# Side-chain substitutions in a minibinder for an SRPBCC domain-containing protein

The site on this SRPBCC domain-containing protein mixes aromatic and aliphatic side chains with charged and polar ones, drawn from helices, strands and loops. A binder has to cover the nonpolar surface without stranding polar groups away from water. The candidate here is a 64-residue minibinder that meets the site mainly through its fourth helix and the preceding loop.

Target sequence: MKELFKTDNHLEPILIVDYEINANCNSVYHAWTELEVFKKWFCPTGFSIVQAEMDLKVGGYFRIHMKSPEGEIYPTKGEYILLDKPNRLVYRDSWDDNRENNEPIITEIIFESLGNKTLMKVYSSFATEKQKENVLSLGITDGWKMFFENLNRVFKEQV

Starting binder: MTLMEHLAEWRKLPEDEAVREIRRYLRENGRPDNDATVERYLRALEVMGAPMISIFIYLELQKP

Structure prediction before any mutation:
């Protein structure tokens, strides 16, 4: 399945965000797949988590319900499609409620070892190039980088 | 009514009606009512179907 998400950047409606994490691949994968660690970083700065669950298996899901500083609840859910520790994680990102406008996307993370560090490659798949362009213009890259800076902070706070 | 609730309702409207509602929201909330800002909101309506995307939209639209 690597080739499905290894398509180059020419005309495929796939967005890639690369980010270096100051921890080895097993530790970074663990931070995505252990709920108590995941909760420390998988949230925008200033938001709070009001509900969290994880059933770590293919066909299982995580739930992270986030609350903005203004009080708006974002009930997010990720259905696990692939769990290939410590190399690869794939999930379907969708709303954890019965809203009509629920158009899931696929998120894939590849964890490339740099020895004691990890290069995370985060792939987001879109239905059209226009959709990808709109999401780019609305700051998806900066949004992911905020999350991943929080993740790096988890590892930097080690004594 | 929260911003995401507004976006969900505006997404159901014809574009000309959505633009009018967006401009009204911008004025009522003390935000710039200009073509560039309205375009950002219209782009948001086209992609807001997934939660992580919606969170990133929220963060972007909070900018002046």
């Amino acid at each position: 399945m690597k080739e499905l998400f290894k398509t180059d950047n020419h005309l495929e409606p796939i967005l890639i965000v690369d980010y270096e994490i100051n921890a080895n691949c097993n530790s970074v994968y663990h931070a995505w797949t252990e709920l108590e660690v995941f909760k420390k970083w998988f949230c925008p700065t200033g938001f709070s988590i009001v509900q969290a669950e994880m059933d770590l298996k293919v066909g299982g899901y995580f739930r992270i319900h986030m609350k903005s500083p203004e009080g708006e609840i974002y009930p997010t859910k990720g259905e696990y499609i692939l769990l290939d520790k410590p190399n690869r994680l794939v999930y379907r990102d969708s709303w954890d409620d019965n809203r009509e406008n629920n158009e899931p996307i696929i998120t894939e993370i590849i964890f490339e070892s740099l020895g004691n560090k990890t290069l995370m490659k985060v792939y987001s798949s879109f239905a059209t190039e226009k959709q990808k362009e709109n999401v780019l213009s609305l700051g998806i890259t900066d949004g992911w980088k905020m999350f991943f800076e929080n993740l790096n902070r988890v590892f930097k706070e080690q004594v | 009514m929260t911003l995401m609730e507004h976006l969900a309702e505006w997404r159901k409207l014809p574009e000309d009606e959505a633009v009018r509602e967006i401009r009204r929201y911008l004025r009522e909330n003390g935000r710039p009512d200009n073509d560039a800002t309205v375009e950002r909101y219209l782009r948001a309506l086209e992609v807001m179907g997934a939660p992580m995307i919606s969170i990133f939209i929220y963060l972007e639209l909070q900018k002046p």

All structures and effects are computed: a model's interface score, not an experiment, decides each outcome. Every mutant is built on and compared with the reference, the best design so far, which is initially the starting binder. Substitutions are always in the binder.

## Mutant 1

Changing L to I at position 3, G to A at 49, I to V at 53 and I to G at 57 is predicted to destabilize the complex greatly. The model finds no reliable arrangement. In the reference, the backbone of binder G49 hydrogen-bonds to target W95 and E103, while the isoleucines at 53 and 57 cover target I105, V135, I140 and L138. Crowding the loop and shrinking the helix face could both contribute.

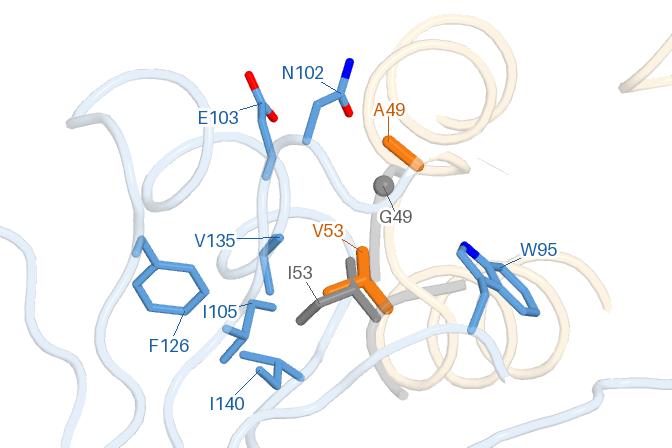
Binder I53V and G49A near target W95, E103, I105 and V135, with old side chains gray, new ones orange and target residues blue. These views use one predicted model apiece and draw its polar contacts as dashes; the text counts only contacts that most of the models share.

## Mutant 2

With L to E at position 3 and P to L at 51, the design scores far below the reference. Its placement is uncertain. Binder L3 only grazes the target, whereas P51, at the start of helix 4, nestles against target T76, D93, S94 and W95. Leucine may not fit there, although the two changes are not separated.

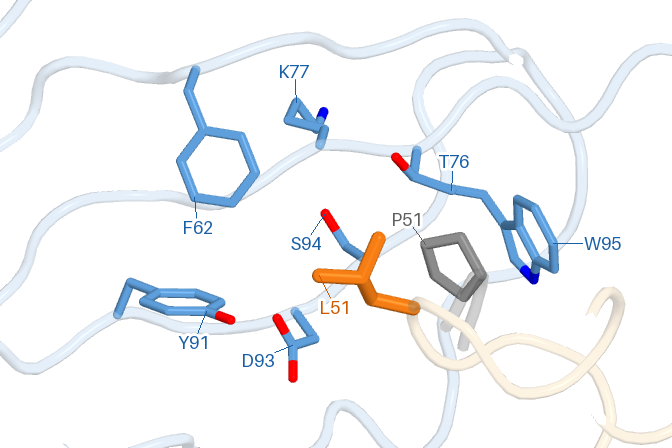
Binder P51L near target T76, D93, S94 and W95.

## Mutant 3

V to Q at position 47 and S to A at 54 are together predicted to stabilize the complex. The loop glutamine keeps target N134 and V135 but leaves Q131. Alanine rests on target W95 as serine did, and binder M4 and the backbone of M48 now reach that tryptophan too. Alanine plausibly suits both the helix and the aromatic neighbor, but its share is unknown. This mutant becomes the reference.

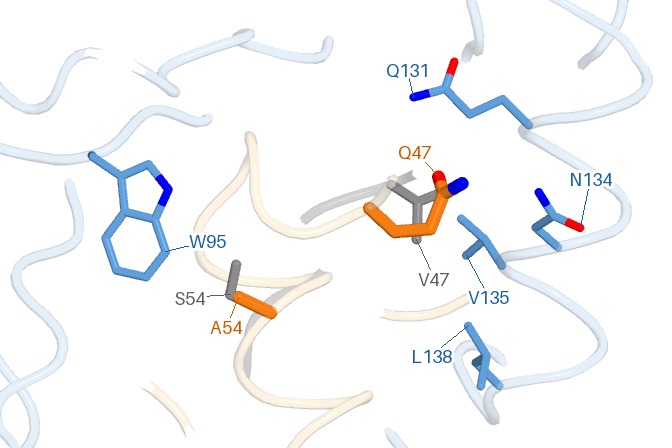
Binder V47Q and S54A with target W95, Q131, N134 and V135.

## Mutant 4

A weaker binder is expected from M to E at position 4 with L to V at 59. The glutamate, in helix 1, gains a salt bridge to target R99 but gives up methionine's contact with W95. Valine keeps target F47 and loses P44 and M146. In this setting, the new charge pair apparently does not repay the lost packing.

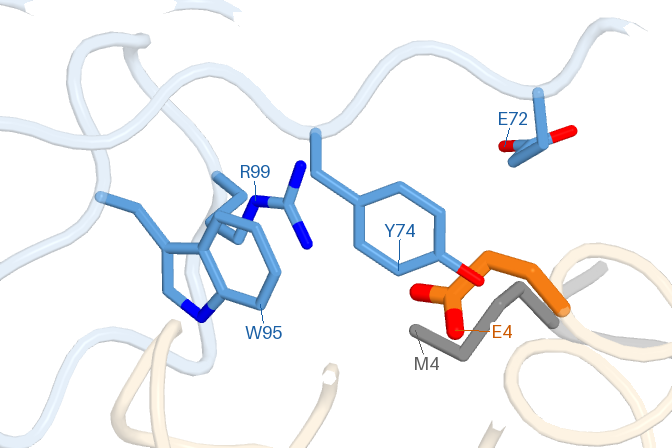
Binder M4E with target E72, Y74, W95 and R99.

## Mutant 5

The mutant with T to H at position 2, R to Y at 40, M to L at 52 and I to E at 55 is far inferior by the score. No dependable complex emerges. Binder M52 normally reaches target F42, D93 and F147, and I55 lies on target P44, M66 and Y74. Burying a carboxylate in that nonpolar patch is one likely cost.

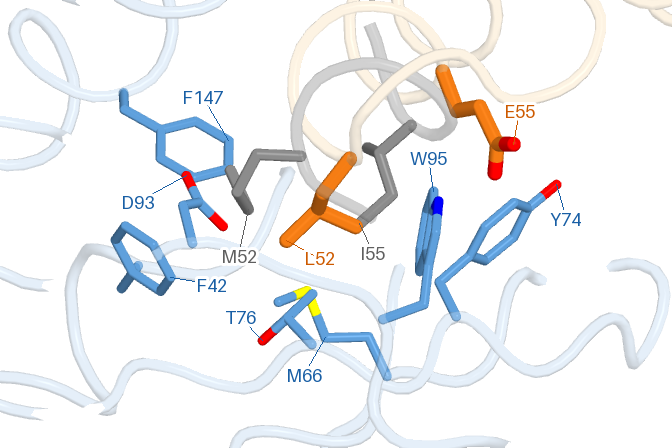
Binder M52L and I55E near target F42, M66, Y74 and F147.

## Mutant 6

Combining M to A at position 4, H to Y at 6 and Q to Y at 47 makes binding much less likely, by the model. The binder cannot be placed with confidence. Alanine removes most of a side chain that covered target E72, Y74 and W95, and tyrosine adds bulk beside target N134 and V135. Binder H6 had no stable contact. The cause remains unresolved.

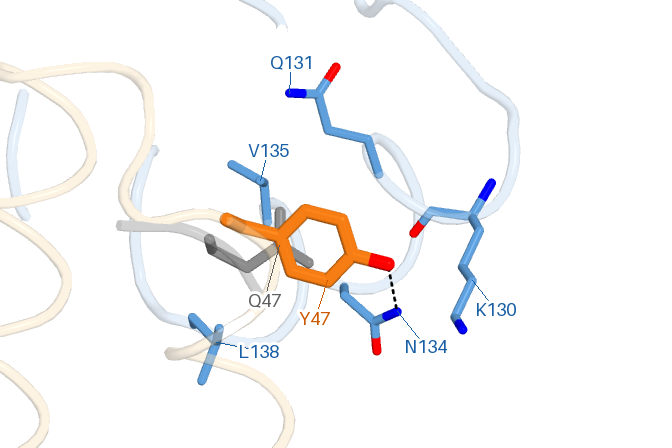
Binder Q47Y near target Q131, N134, V135 and L138.

## Mutant 7

M to P at position 48, paired with L to V at 59, scores below the reference. Proline meets target I105 and Q131, but the backbone hydrogen bond from this position to target W95 disappears, as does the one between binder G49 and target E103. Valine retains all of leucine's partners. The loosened loop backbone may explain the decline.

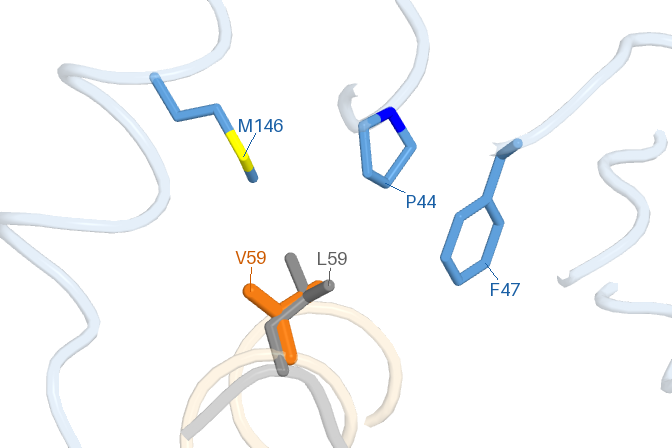
Binder L59V with target P44, F47 and M146.

## Mutant 8

M to L at position 48, G to R at 49 and P to Y at 51 are predicted to destabilize the complex severely. No credible binding mode remains. All three lie in the stretch that runs along target W95, where the much larger arginine and tyrosine could prevent the backbone from approaching.

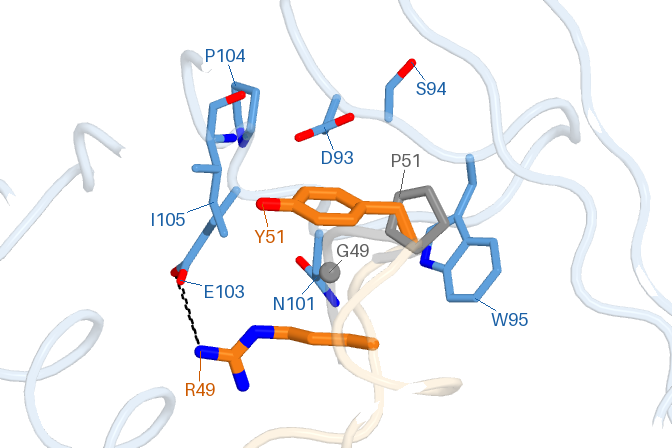
Binder P51Y and G49R near target D93, W95, E103 and I105.

## Mutant 9

With Q to Y at position 47 and L to F at 59, the design is inferior by the score. Tyrosine adds target Q131 and L138 and a hydrogen bond to N134, while phenylalanine keeps target P44, F47 and M146. The contacts do not explain the result; a broader footprint need not be a better fit.

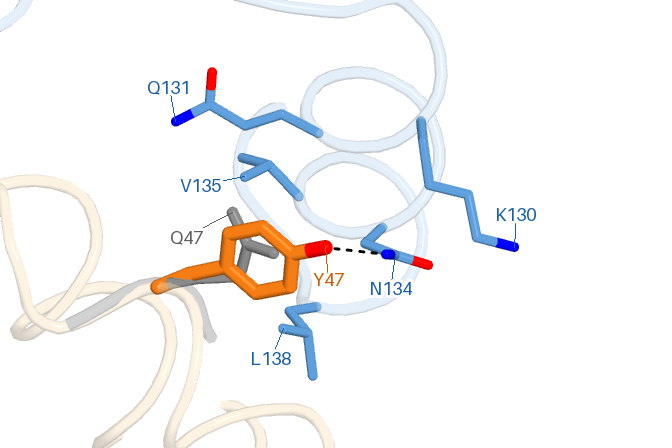
Binder Q47Y with target Q131, N134, V135 and L138.

## Mutant 10

A much weaker binder is expected from T to R at position 2, R to N at 11, R to E at 43 and G to H at 49. Histidine contacts target E103 and I105 but loses glycine's backbone bond to W95. The glutamate in helix 3 forfeits arginine's hydrogen bond to target N134, and the asparagine hardly reaches target N101. A new bond from binder R2 to the backbone of target E70 seemingly cannot compensate.

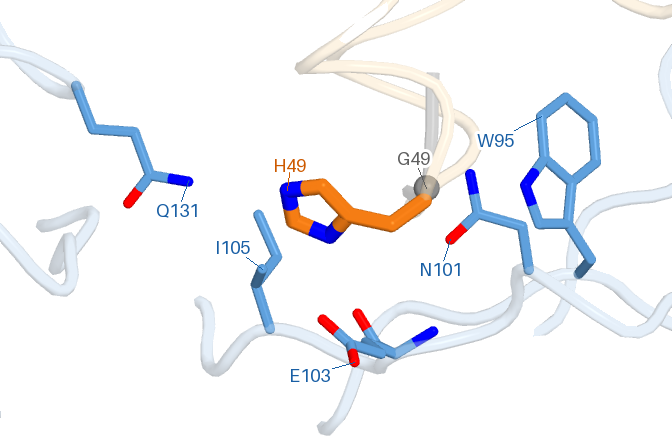
Binder G49H with target W95, E103 and I105.

## Mutant 11

M to Y at position 4, P to F at 51, I to Y at 53 and F to V at 56 score far below the reference. The modelled position is unreliable. Rings at 51 and 53 may overfill the spaces beside target D93 and I105, while valine would probably leave a gap where binder F56 met target I140, G143, W144 and F147.

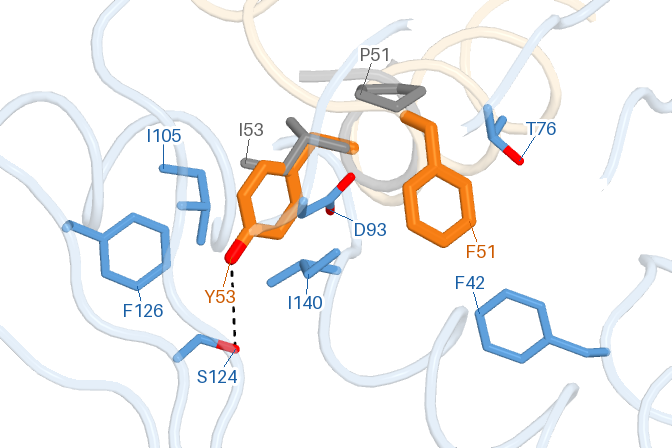
Binder P51F and I53Y near target T76, D93, I105 and F126.

## Mutant 12

By the model, binding is far less likely after R to K at position 11, G to L at 49, A to L at 50 and F to Y at 56. No trustworthy structure results. The leucines enlarge two small loop residues lying against target W95, E103 and I105, and tyrosine brings a hydroxyl toward the nonpolar surface around target W144. Either could be costly.

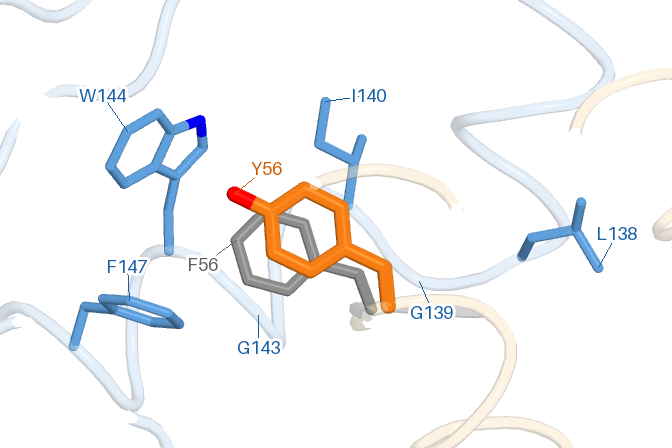
Binder F56Y near target I140, G143, W144 and F147.

## Mutant 13

D to E at position 35, Q back to V at 47 and M to P at 48 give a design superior by the score. Position 35 makes no lasting contact. Valine sits on target V135, and proline trades the bond to W95 for packing against target I105, F126 and Q131. Unlike in mutant 7, binder G49 keeps its bond to target E103, which suggests that proline's value depends on its surroundings. This is the new reference.

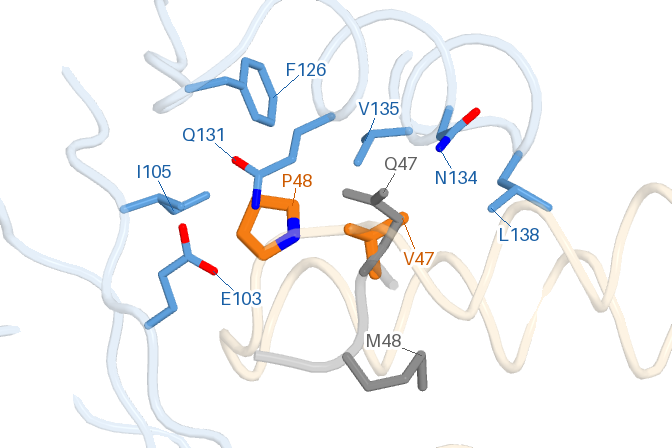
Binder Q47V and M48P with target I105, F126, Q131 and V135.

## Mutant 14

M to E at position 4, R to E at 20, Y to K at 58 and L to V at 59 are expected to yield a stronger binder. Lysine replaces tyrosine's hydrogen bond to target E70 with salt bridges to both E70 and E72, staying against Y74 but leaving F47 and S68. Binder E4 pairs with target R99 and, unlike in mutant 4, also engages W95 and N101. Valine loses target M146, and position 20 has no persistent partner. Charge matching is a plausible source of the gain, though no substitution is isolated. All four carry forward into the reference.

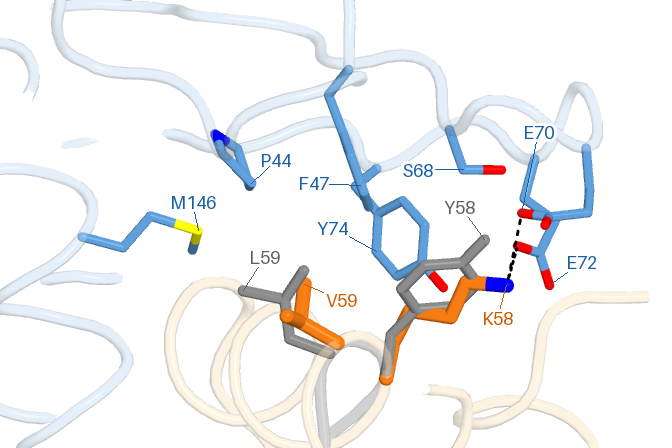
Binder Y58K and L59V with target P44, F47, E70, E72 and Y74.

## Mutant 15

The set of A to R at position 50, P to V at 51, I to L at 55 and L to M at 61 is predicted to destabilize the complex strongly. The model settles on no convincing orientation. The changes at 55 and 61 are chemically mild, so suspicion falls on the long, charged arginine beside target I105 and on removing the proline next to target W95.

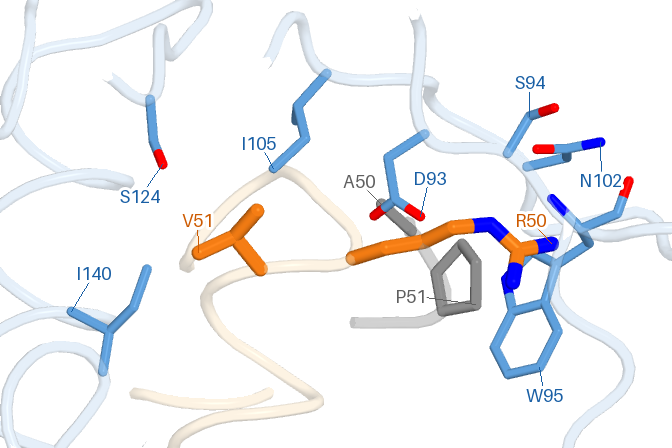
Binder P51V and A50R, overlaid on the reference pose, near target D93, W95 and I105.

## Mutant 16

With A to F at position 54 and F to Q at 56, the design scores far below the reference. The new phenylalanine touches target Y74 and W95, but binder E4 loses W95 and N101, perhaps through crowding. Glutamine keeps the old ring's neighbors and hydrogen-bonds to the backbone of target W144, yet an amide is probably a poor filling for this nonpolar pocket.

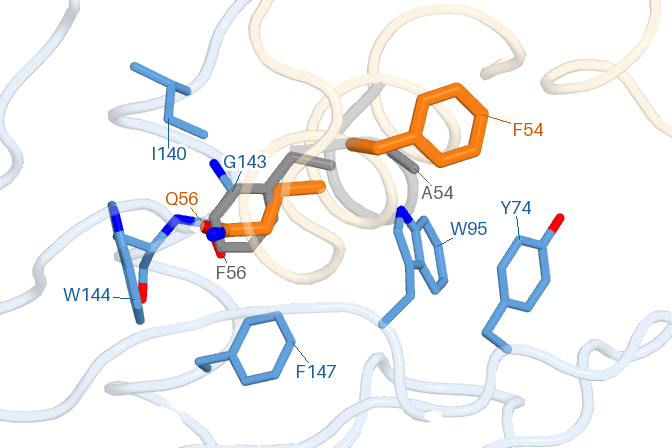
Binder F56Q and A54F with target Y74, W95, W144 and F147.

## Mutant 17

V to Y at position 47, I to E at 53 and I to V at 55 make the design far inferior by the score. Tyrosine adds target N134, and valine keeps isoleucine's partners. The glutamate, however, sits among target I105, V135 and I140, close to the like charge of D93. Burial and repulsion of this carboxylate are the likeliest penalties.

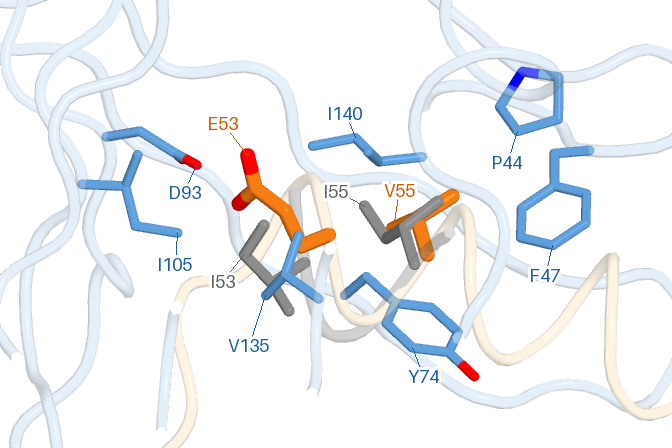
Binder I55V and I53E with target Y74, D93, I105 and I140.

## Mutant 18

A to G at position 8 with L to M at 61 is expected to give a weaker binder. Glycine loses a marginal contact with target N101, methionine stays on target L138, and binder E60 moves near the like-charged target D142. That repulsion, or a more flexible helix 1, may account for the difference.

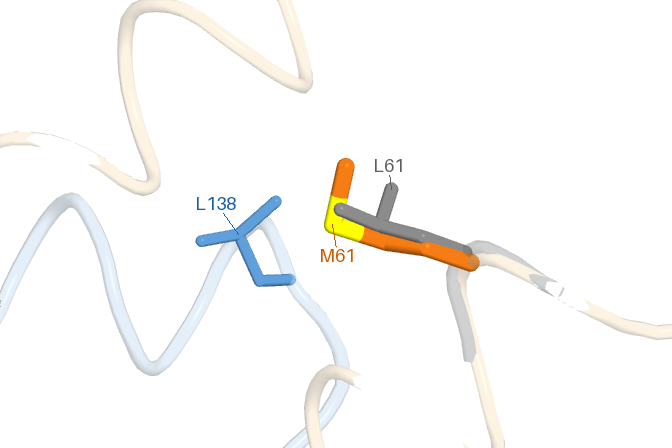
Binder L61M with target L138.

## The final design and what the site favors

Mutant 14 is the best design overall. It scores far above the starting binder, and its interface is predicted with confidence. It carries M to E at position 4, R to E at 20, D to E at 35, M to P at 48, S to A at 54, Y to K at 58 and L to V at 59.

Final binder: MTLEEHLAEWRKLPEDEAVEEIRRYLRENGRPDNEATVERYLRALEVPGAPMIAIFIKVELQKP

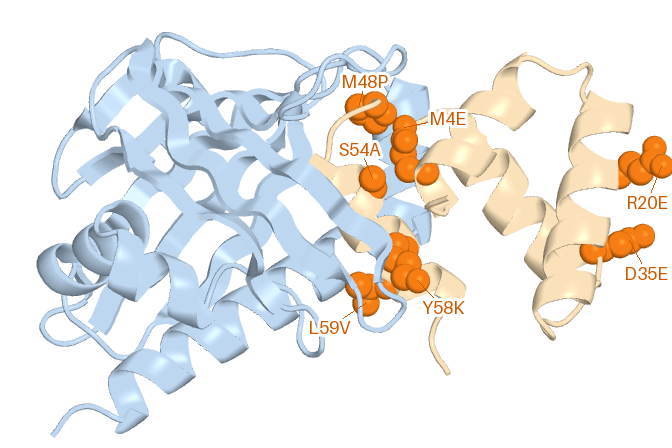
The final complex, with the target pale blue, the binder pale orange and side chains that differ from the start as orange spheres.

The predictions favor a compact loop leading into a nonpolar helix face. Binder G49 bonds through its backbone to target W95 and E103, A50 lies on target I105, and P51 fits against target T76 and D93 to W95. Every mutant altering these three scores far lower, though always with other substitutions present. Binder V47 and P48 together cover target I105, F126, Q131 and V135.

Along helix 4, the model prefers methionine at 52 against target F42 and F147, isoleucines at 53 and 55, a small alanine at 54 beside target W95, and phenylalanine at 56 against target W144 and F147. Aliphatic residues at 57, 59 and 61 cover target L138, P44 and F47.

Polar groups are favored at the rim: binder K58 by target E70 and E72, binder E4 by target R99, and binder R43 by target N134. The substitutions at 4, 48 and 59 appear in both higher- and lower-scoring mutants, so they need judging in context. The predictions argue against added bulk at 49 to 51, tyrosine at 47, and charged or polar side chains at 53, 55 and 56.